Client: The target is a bacterial ketosteroid isomerase-like protein: MTTESEVLAVSAAWDAALVRNDAEAVAAVMADGWVYVGPTGPTPKADIVGWIASGQLAHHTMEIVGDARVVAYGDSAIVTARKQSTGAWNGVDYTADEWISEVFVRNADGWLCVLSHKCPTEL

The starting binder is a nanobody: DVQLVESGGGLVQAGGSLRLSCAASGFTLSRYGMYWGRQAPGKGREWVSGIFGSDTNTAYASSVKGRFTISRDNAKNTLYLQMNNLKPEDTALYYCVKSPYTSIFDLLKNPGDDYWGQGTQVTVSS

Backbone model:
Amino acid sequence: MTTESEVLAVSAAWDAALVRNDAEAVAAVMADGWVYVGPTGPTPKADIVGWIASGQLAHHTMEIVGDARVVAYGDSAIVTARKQSTGAWNGVDYTADEWISEVFVRNADGWLCVLSHKCPTEL
Amino acid sequence: DVQLVESGGGLVQAGGSLRLSCAASGFTLSRYGMYWGRQAPGKGREWVSGIFGSDTNTAYASSVKGRFTISRDNAKNTLYLQMNNLKPEDTALYYCVKSPYTSIFDLLKNPGDDYWGQGTQVTVSS
């Protein structure tokens, strides 16, 4: 299995955990210092995991549109994909279509995501 | 100057339909998150439906999902809300709202410094 294939498999398993709303499985892919970055700035791992655990944030579907791009740099890798997803926040259902980059680093236990960065798709 | 002008409200019987319009000026509507809020008599403001970034980035309150459709016409700088199968509980003053955010999650998590129009009244009789 190539490094790129290995990282893509971790990213795919993470997406599956998100769609199951399995807070423990989601947290296992995230480094302690992981952050989500969107227009309001960084949101830490504890917030995302906590919102999933409480049901305040839910994911229903998540699909990659087209191909994912993965590039490895030794013990680091970047996965970039366009994803269409559905979920809910505090009872408001949403659909999202976003470009997402995920930065992974390898440690003794495998690959961990250290950063997720999103931007919306253009019209 | 930023302006949001809502129209299309009125009196309709239960089960009926209305289409709300919001003409935006002073900014490019497609570069911002846009949403509809509403306020029923004696109640707080309720988030109804939003559209952010591309037209595939939408959100709906559970009370309106499947009945309401948000859309926009970028050439006309206009936001729309198609409201079908209206119910008496949909009676409210409906507001067009400009958000500084283009991400649904960031807006819903942190509703920020939004700009609200004057509203258009929707009244649904039983």
């Amino acid at each position: 299995m190539t490094t790129e294939s290995e990282v893509l498999a971790v990213s795919a398993a993470w997406d599956a955990a998100l769609v199951r709303n399995d807070a423990e499985a989601v947290a296992a892919v995230m480094a302690d210092g992981w952050v989500y970055v969107g227009p309001t700035g960084p949101t830490p791992k504890a917030d995302i995991v906590g919102w999933i655990a409480s049901g305040q944030l839910a994911h229903h579907t998540m699909e990659i549109v087209g191909d994912a791009r993965v590039v490895a740099y030794g013990d680091s890798a970047i996965v970039t994909a366009r994803k269409q997803s559905t979920g809910a926040w505090n009872g408001v259902d949403y659909t999202a279509d976003e470009w997402i980059s995920e930065v992974f680093v390898r440690n003794a236990d495998g690959w961990l995501c250290v950063l997720s960065h999103k931007c919306p798709t253009e019209l | 100057d930023v302006q949001l002008v809502e129209s299309g409200g009125g009196l309709v019987q239960a089960g009926g339909s209305l289409r709300l319009s919001c003409a935006a000026s002073g900014f490019t509507l497609s570069r911002y998150g846009m949403y509809w809020g509403r306020q029923a008599p004696g109640k707080g403001r309720e988030w109804v439906s939003g559209i952010f970034g591309s037209d595939t980035n939408t959100a709906y309150a559970s009370s309106v999902k499947g009945r309401f459709t948000i859309s926009r016409d970028n050439a006309k700088n206009t936001l729309y809300l198609q409201m079908n199968n209206l119910k008496p509980e949909d009676t409210a003053l409906y507001y067009c709202v400009k958000s500084p955010y283009t991400s649904i999650f960031d807006l819903l998590k942190n509703p920020g410094d939004d700009y609200w129009g004057q509203g258009t009244q929707v009244t649904v009789s039983s």

Where do they meet?

Consultant: Numbering sequentially along each chain, the binder's CDR2 and adjoining framework run along the target strand from Val92 to Asp97. CDR3 meets a largely hydrophobic target surface including Tyr36, Trp51, Trp89 and Tyr94, and the loop bearing Pro39 and Thr40. All structures and binding outcomes here are computed, not measured.

Client: In the binder, Thr58 pairs backbones with target Thr95, while Tyr101 and Ser103 in CDR3 rest on target Thr40 and Pro39, respectively. How would p.Thr58Ile/p.Tyr101Asn/p.Ser103Leu change engagement?

Consultant: It strengthens predicted engagement, so this candidate becomes the template, the design that further edits build on. Ile58 keeps the backbone bond, Asn101 only grazes the target, and Leu103 reaches target Pro39, Lys118, Cys119 and Pro120. That wider packing may explain the gain, though no edit is isolated.

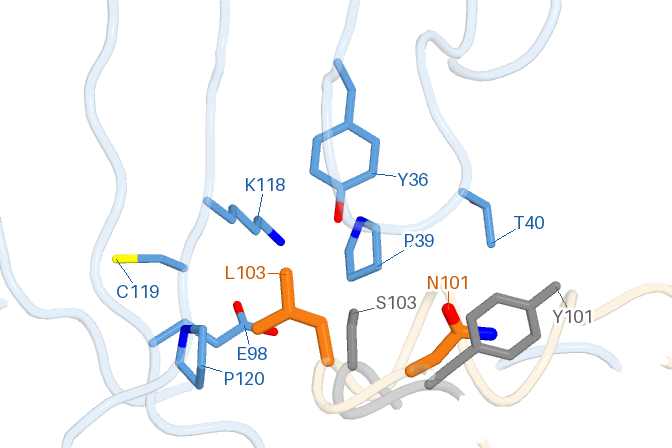
Binder edits p.Ser103Leu/p.Tyr101Asn, with old side chains gray, new ones orange, and target residues including Pro39, Thr40 and Pro120 blue. Here and below, any dashes link polar atoms that lie close in one sampled model; the discussion ignores those that don't recur across predictions.

Client: Binder Thr56 hydrogen-bonds to target Asp97. Binder Phe105 contacts target Tyr36, Ile48, Trp51, Leu57 and Trp89, and binder Leu108 covers target Trp89 and Val92. Does p.Thr56Tyr/p.Phe105Lys/p.Leu108Trp bind more tightly or more loosely than the template?

Consultant: Far more loosely, by prediction, with no reliable placement. Lysine among hydrophobic residues is a plausible cause, but either new aromatic could also crowd the interface.

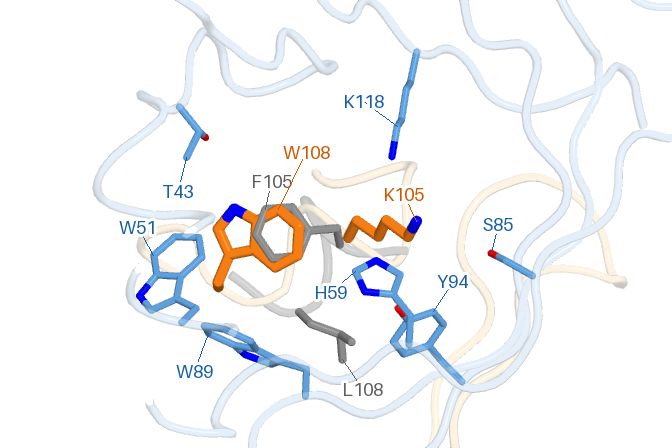
Binder edits p.Phe105Lys/p.Leu108Trp with target Trp51, Trp89 and Tyr94.

Client: Binder Ile104 lies against target Tyr94. Does changing it along with Thr56 and Leu103, in p.Thr56His/p.Leu103Asp/p.Ile104Asn, weaken or strengthen the grip?

Consultant: It greatly weakens the modelled grip. The contacts are uncertain, but making two adjacent hydrophobic residues polar probably sacrifices packing.

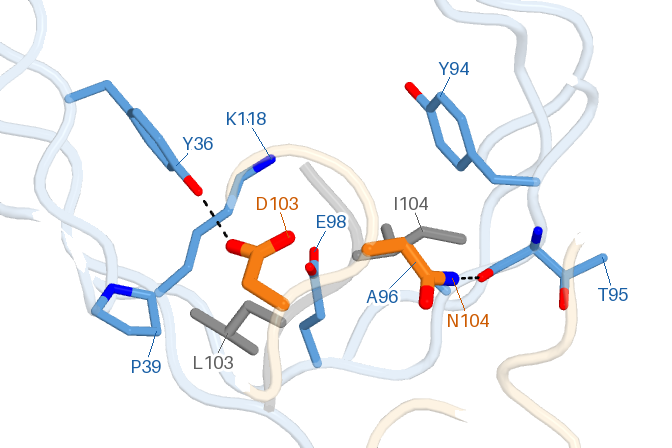
Binder edits p.Leu103Asp/p.Ile104Asn with target Pro39, Tyr94 and Glu98.

Client: Does p.Ile58Leu/p.Leu103His/p.Ile104Arg, at that same packing pair and the backbone partner of target Thr95, reduce affinity?

Consultant: Yes, predicted affinity falls sharply, and no dependable complex emerges. Again the pair turns polar, a likelier cause than the conservative CDR2 swap.

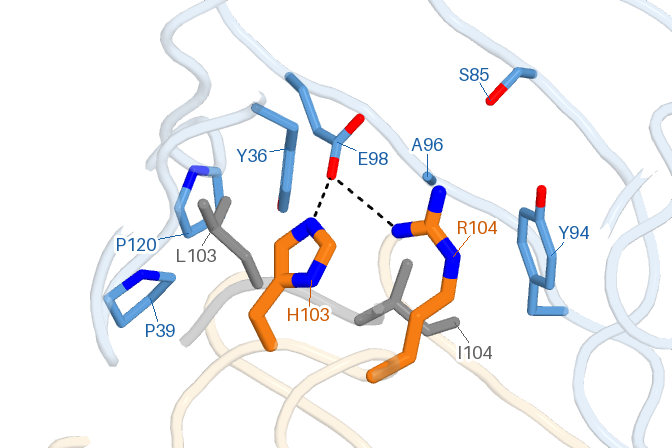
Binder edits p.Leu103His/p.Ile104Arg with target Pro39, Tyr94 and Pro120.

Client: Does p.Phe105Val, removing the binder's ring from the cluster around target Trp51 and Trp89, disrupt association?

Consultant: No, computed association is about the same, and the template keeps phenylalanine. Valine contacts target Tyr94 instead, while binder Asp106 loses its hydrogen bonds to target Thr40 and its contact with Gly38. A smaller hydrophobe apparently suffices, although the contacts don't explain why those losses cost so little.

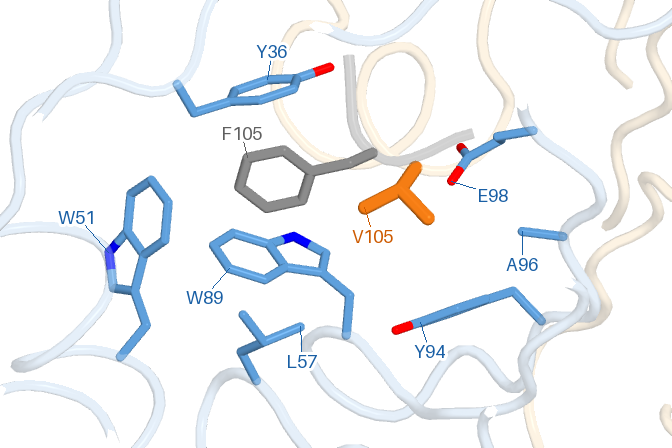
Binder edit p.Phe105Val with target Trp51, Trp89 and Tyr94.

Client: Binder Asn101 skims the target's Pro39 loop, whereas Leu103 and Phe105 pack broadly. Would p.Asn101Asp/p.Leu103Ile/p.Phe105Pro be worth keeping?

Consultant: No, expected binding declines steeply, leaving the binder's position unresolved. Since valine is tolerated at 105, losing the ring seems an insufficient explanation. Proline may distort CDR3, or the other edits may contribute.

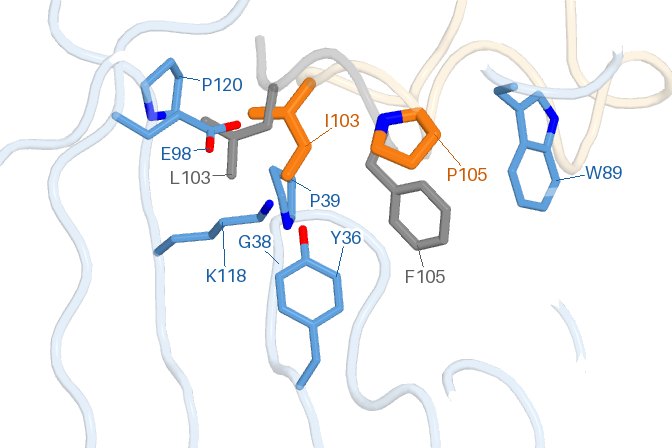
Binder edits p.Leu103Ile/p.Phe105Pro with target Tyr36, Pro39 and Trp89.

Client: How would p.Leu103Tyr alone, at the leucine touching target Pro39 and Pro120, change engagement?

Consultant: It weakens predicted engagement severely, with no trustworthy arrangement. The space that accepts leucine may not suit a long, rigid ring tipped with a hydroxyl.

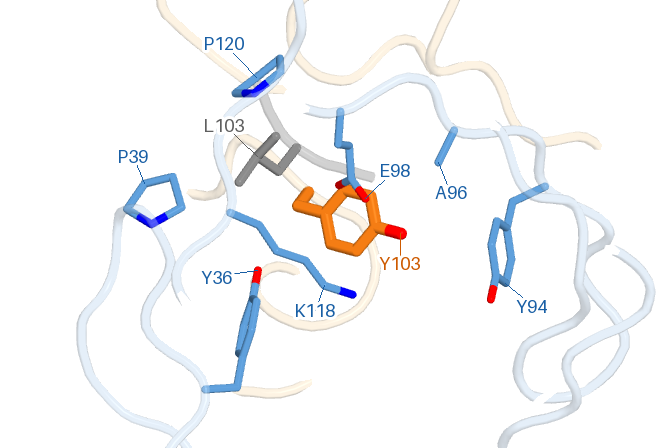
Binder edit p.Leu103Tyr with target Pro39, Lys118 and Pro120.

Client: Is binding tighter or looser with p.Ile104Thr, at the contact with target Tyr94?

Consultant: Much looser in the model. Threonine still touches that tyrosine, but binder Thr56 and Asn57 stop packing against target Asp97, as does binder Asp106 against target Thr40. Isoleucine's larger, nonpolar side chain may help seat both loops.

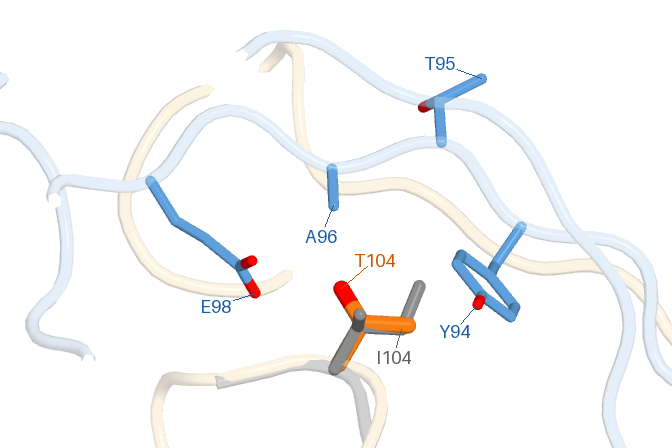
Binder edit p.Ile104Thr with target Tyr94 and Ala96.

Client: In the template, binder Lys109 leans on target Trp51 and Trp89. What does p.Asn101Thr/p.Leu103Gln/p.Lys109Trp, which also alters two neighbours of target Pro39, do to the grip?

Consultant: The predicted grip is far weaker, and the docking is uncertain. Polar glutamine may replace leucine poorly, or tryptophan may be too bulky.

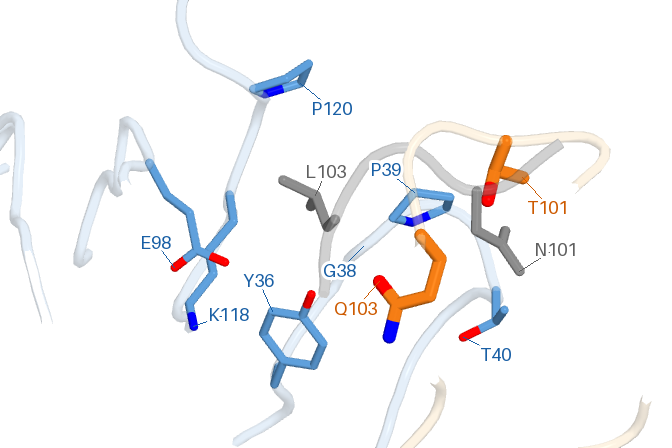
Binder edits p.Leu103Gln/p.Asn101Thr, overlaid on the template's pose, with target Pro39, Thr40 and Pro120.

Client: Does p.Leu108Arg, where the binder covers target Trp89 and Val92, reduce affinity?

Consultant: Yes, computed affinity drops greatly, with no reliable contacts to inspect. This nonpolar patch probably cannot compensate for burying a charge.

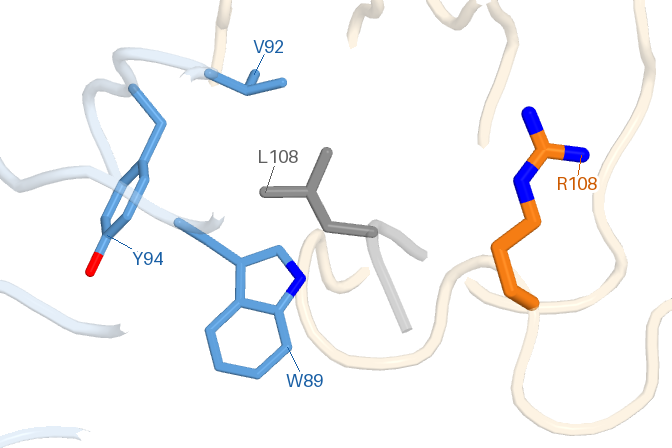
Binder edit p.Leu108Arg, overlaid on the template's pose, with target Trp89, Val92 and Tyr94.

Client: Binder Gly53 brushes target Leu123, Ile58 pairs with target Thr95, and Asp106 hydrogen-bonds to target Tyr36 and Thr40. Does p.Gly53Pro/p.Ile58Thr/p.Asp106Glu disrupt association?

Consultant: Yes, modelled association suffers badly. Pro53 and Thr58 preserve their positions' contacts. Glu106 keeps the side-chain bonds but loses one to the backbone of target Thr40, and binder Thr56 packs against target Asp97 no longer. Glutamate may be too long here, though the other edits could share the blame.

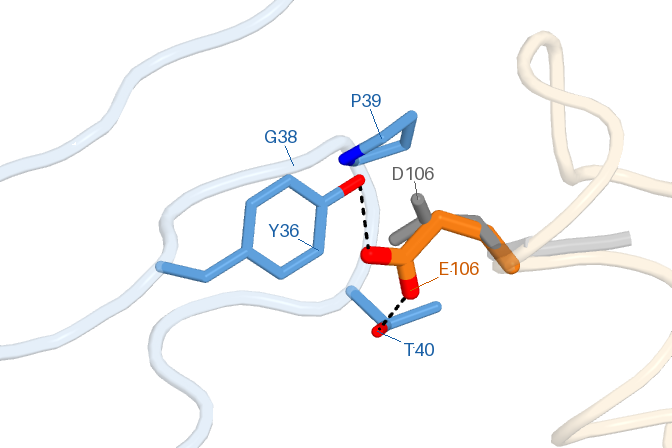
Binder edit p.Asp106Glu with target Tyr36, Gly38, Pro39 and Thr40.

Client: Binder Asp55 has no lasting target contact, unlike Ile58 on the strand and Leu103 by the prolines. Is p.Asp55Glu/p.Ile58Leu/p.Leu103Phe worth adopting?

Consultant: No, predicted binding declines. Glu55 stays free, Leu58 keeps the backbone bond, and Phe103 adds target Glu98 to leucine's contacts. However, binder Asp106 loses part of its hold on target Thr40, as does binder Thr56 on target Asp97. The ring may gain contact by displacing its neighbours, though it is not the only edit.

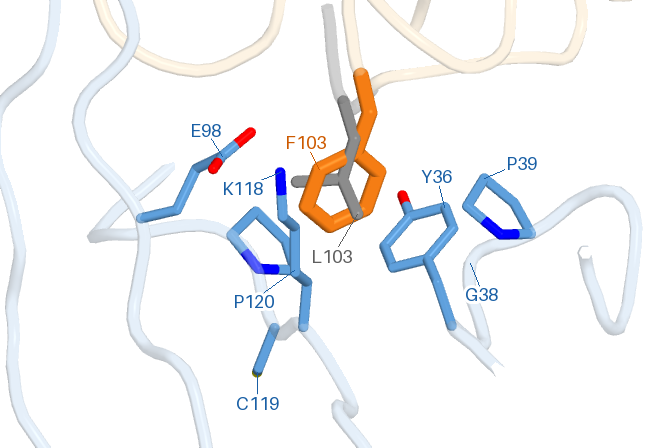
Binder edit p.Leu103Phe with target Pro39, Glu98 and Pro120.

Client: Binder Ser54 hydrogen-bonds to target Thr121, Asp106 holds target Tyr36 and Thr40, and Lys109 meets the target tryptophans. How would p.Ser54Asn/p.Asp106Asn/p.Lys109Leu change engagement?

Consultant: Expected engagement is far weaker, with no convincing placement. Removing both CDR3 charges may upset its polar interactions, but the edits' effects cannot be separated.

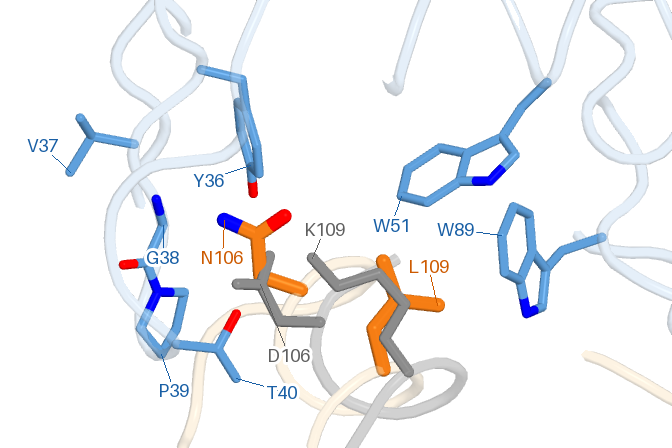
Binder edits p.Asp106Asn/p.Lys109Leu, overlaid on the template's pose, with target Tyr36, Thr40 and Trp51.

Client: Does p.Lys109Arg alone, beside target Trp51 and Trp89, bind more tightly or more loosely?

Consultant: More tightly, by prediction, and this candidate becomes the template. Arg109 keeps both tryptophan contacts and adds a hydrogen bond to target Thr43. Binder Thr56 gains backbone bonds with target Ala96 and Asp97, although binder Asn57 and Asp106 shed some packing. Arginine's flat, hydrogen-bonding tip probably suits a site where aromatic rings adjoin a hydroxyl.

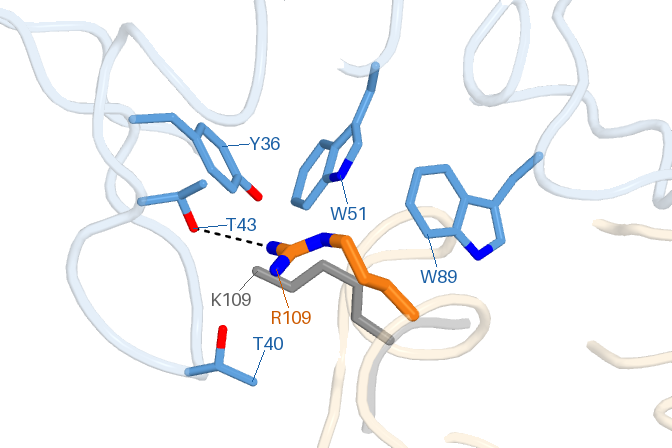
Binder edit p.Lys109Arg with target Thr43, Trp51 and Trp89.

Client: Binder Gly53 now lacks a stable contact, Thr56 bonds to the target strand, and Thr102 grazes target Pro39 and Pro120. Does p.Gly53Pro/p.Thr56Arg/p.Thr102Tyr weaken or strengthen the grip?

Consultant: It weakens the computed grip. Pro53 brushes target Leu123, Arg56 forms a salt bridge with target Asp97, and Tyr102 packs against both target prolines. Yet position 56 loses its backbone bonds, and binder Phe52 leaves target Pro120. Those losses may outweigh the gains here and elsewhere.

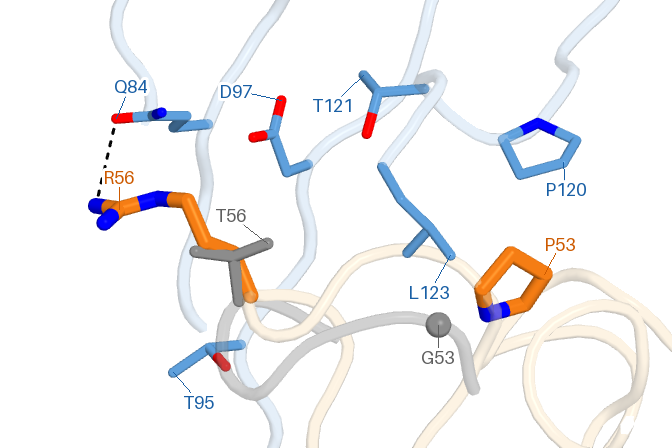
Binder edits p.Thr56Arg/p.Gly53Pro with target Asp97, Pro120 and Leu123.

Client: Which design is best overall?

Consultant: The template carrying p.Thr58Ile/p.Tyr101Asn/p.Ser103Leu/p.Lys109Arg, which has a confidently modelled interface and is predicted to bind far better than the start: DVQLVESGGGLVQAGGSLRLSCAASGFTLSRYGMYWGRQAPGKGREWVSGIFGSDTNIAYASSVKGRFTISRDNAKNTLYLQMNNLKPEDTALYYCVKSPNTLIFDLLRNPGDDYWGQGTQVTVSS

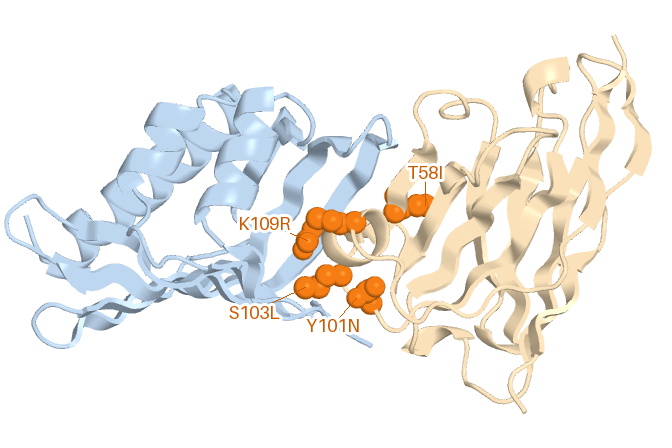
The final complex, with the target pale blue, the binder pale orange, and side chains that differ from the start as orange spheres.

Client: What does this target want from a binder?

Consultant: The predictions favor backbone pairing along the target strand from Asp93 to Asp97, through binder Thr56, Ile58 and Tyr60, alongside a salt bridge from binder Lys65 to target Asp93.

In CDR3, they favor aliphatic side chains: Leu103 against target Pro39 and Pro120, Ile104 on target Tyr94, and Leu108 over target Trp89 and Val92. Binder position 105 accepts phenylalanine or valine. Arginine is preferred to lysine at 109, reaching target Thr43 beside the tryptophans. Binder Asp106, bonded to target Tyr36 and Thr40, looks worth preserving, although its replacements only appear with other edits.

They disfavor tyrosine at binder position 103, threonine at 104 and arginine at 108. Combined edits suggest also avoiding other polar residues at 103 and 104, lysine or proline at 105, and bulky additions that win local contacts at the expense of existing hydrogen bonds.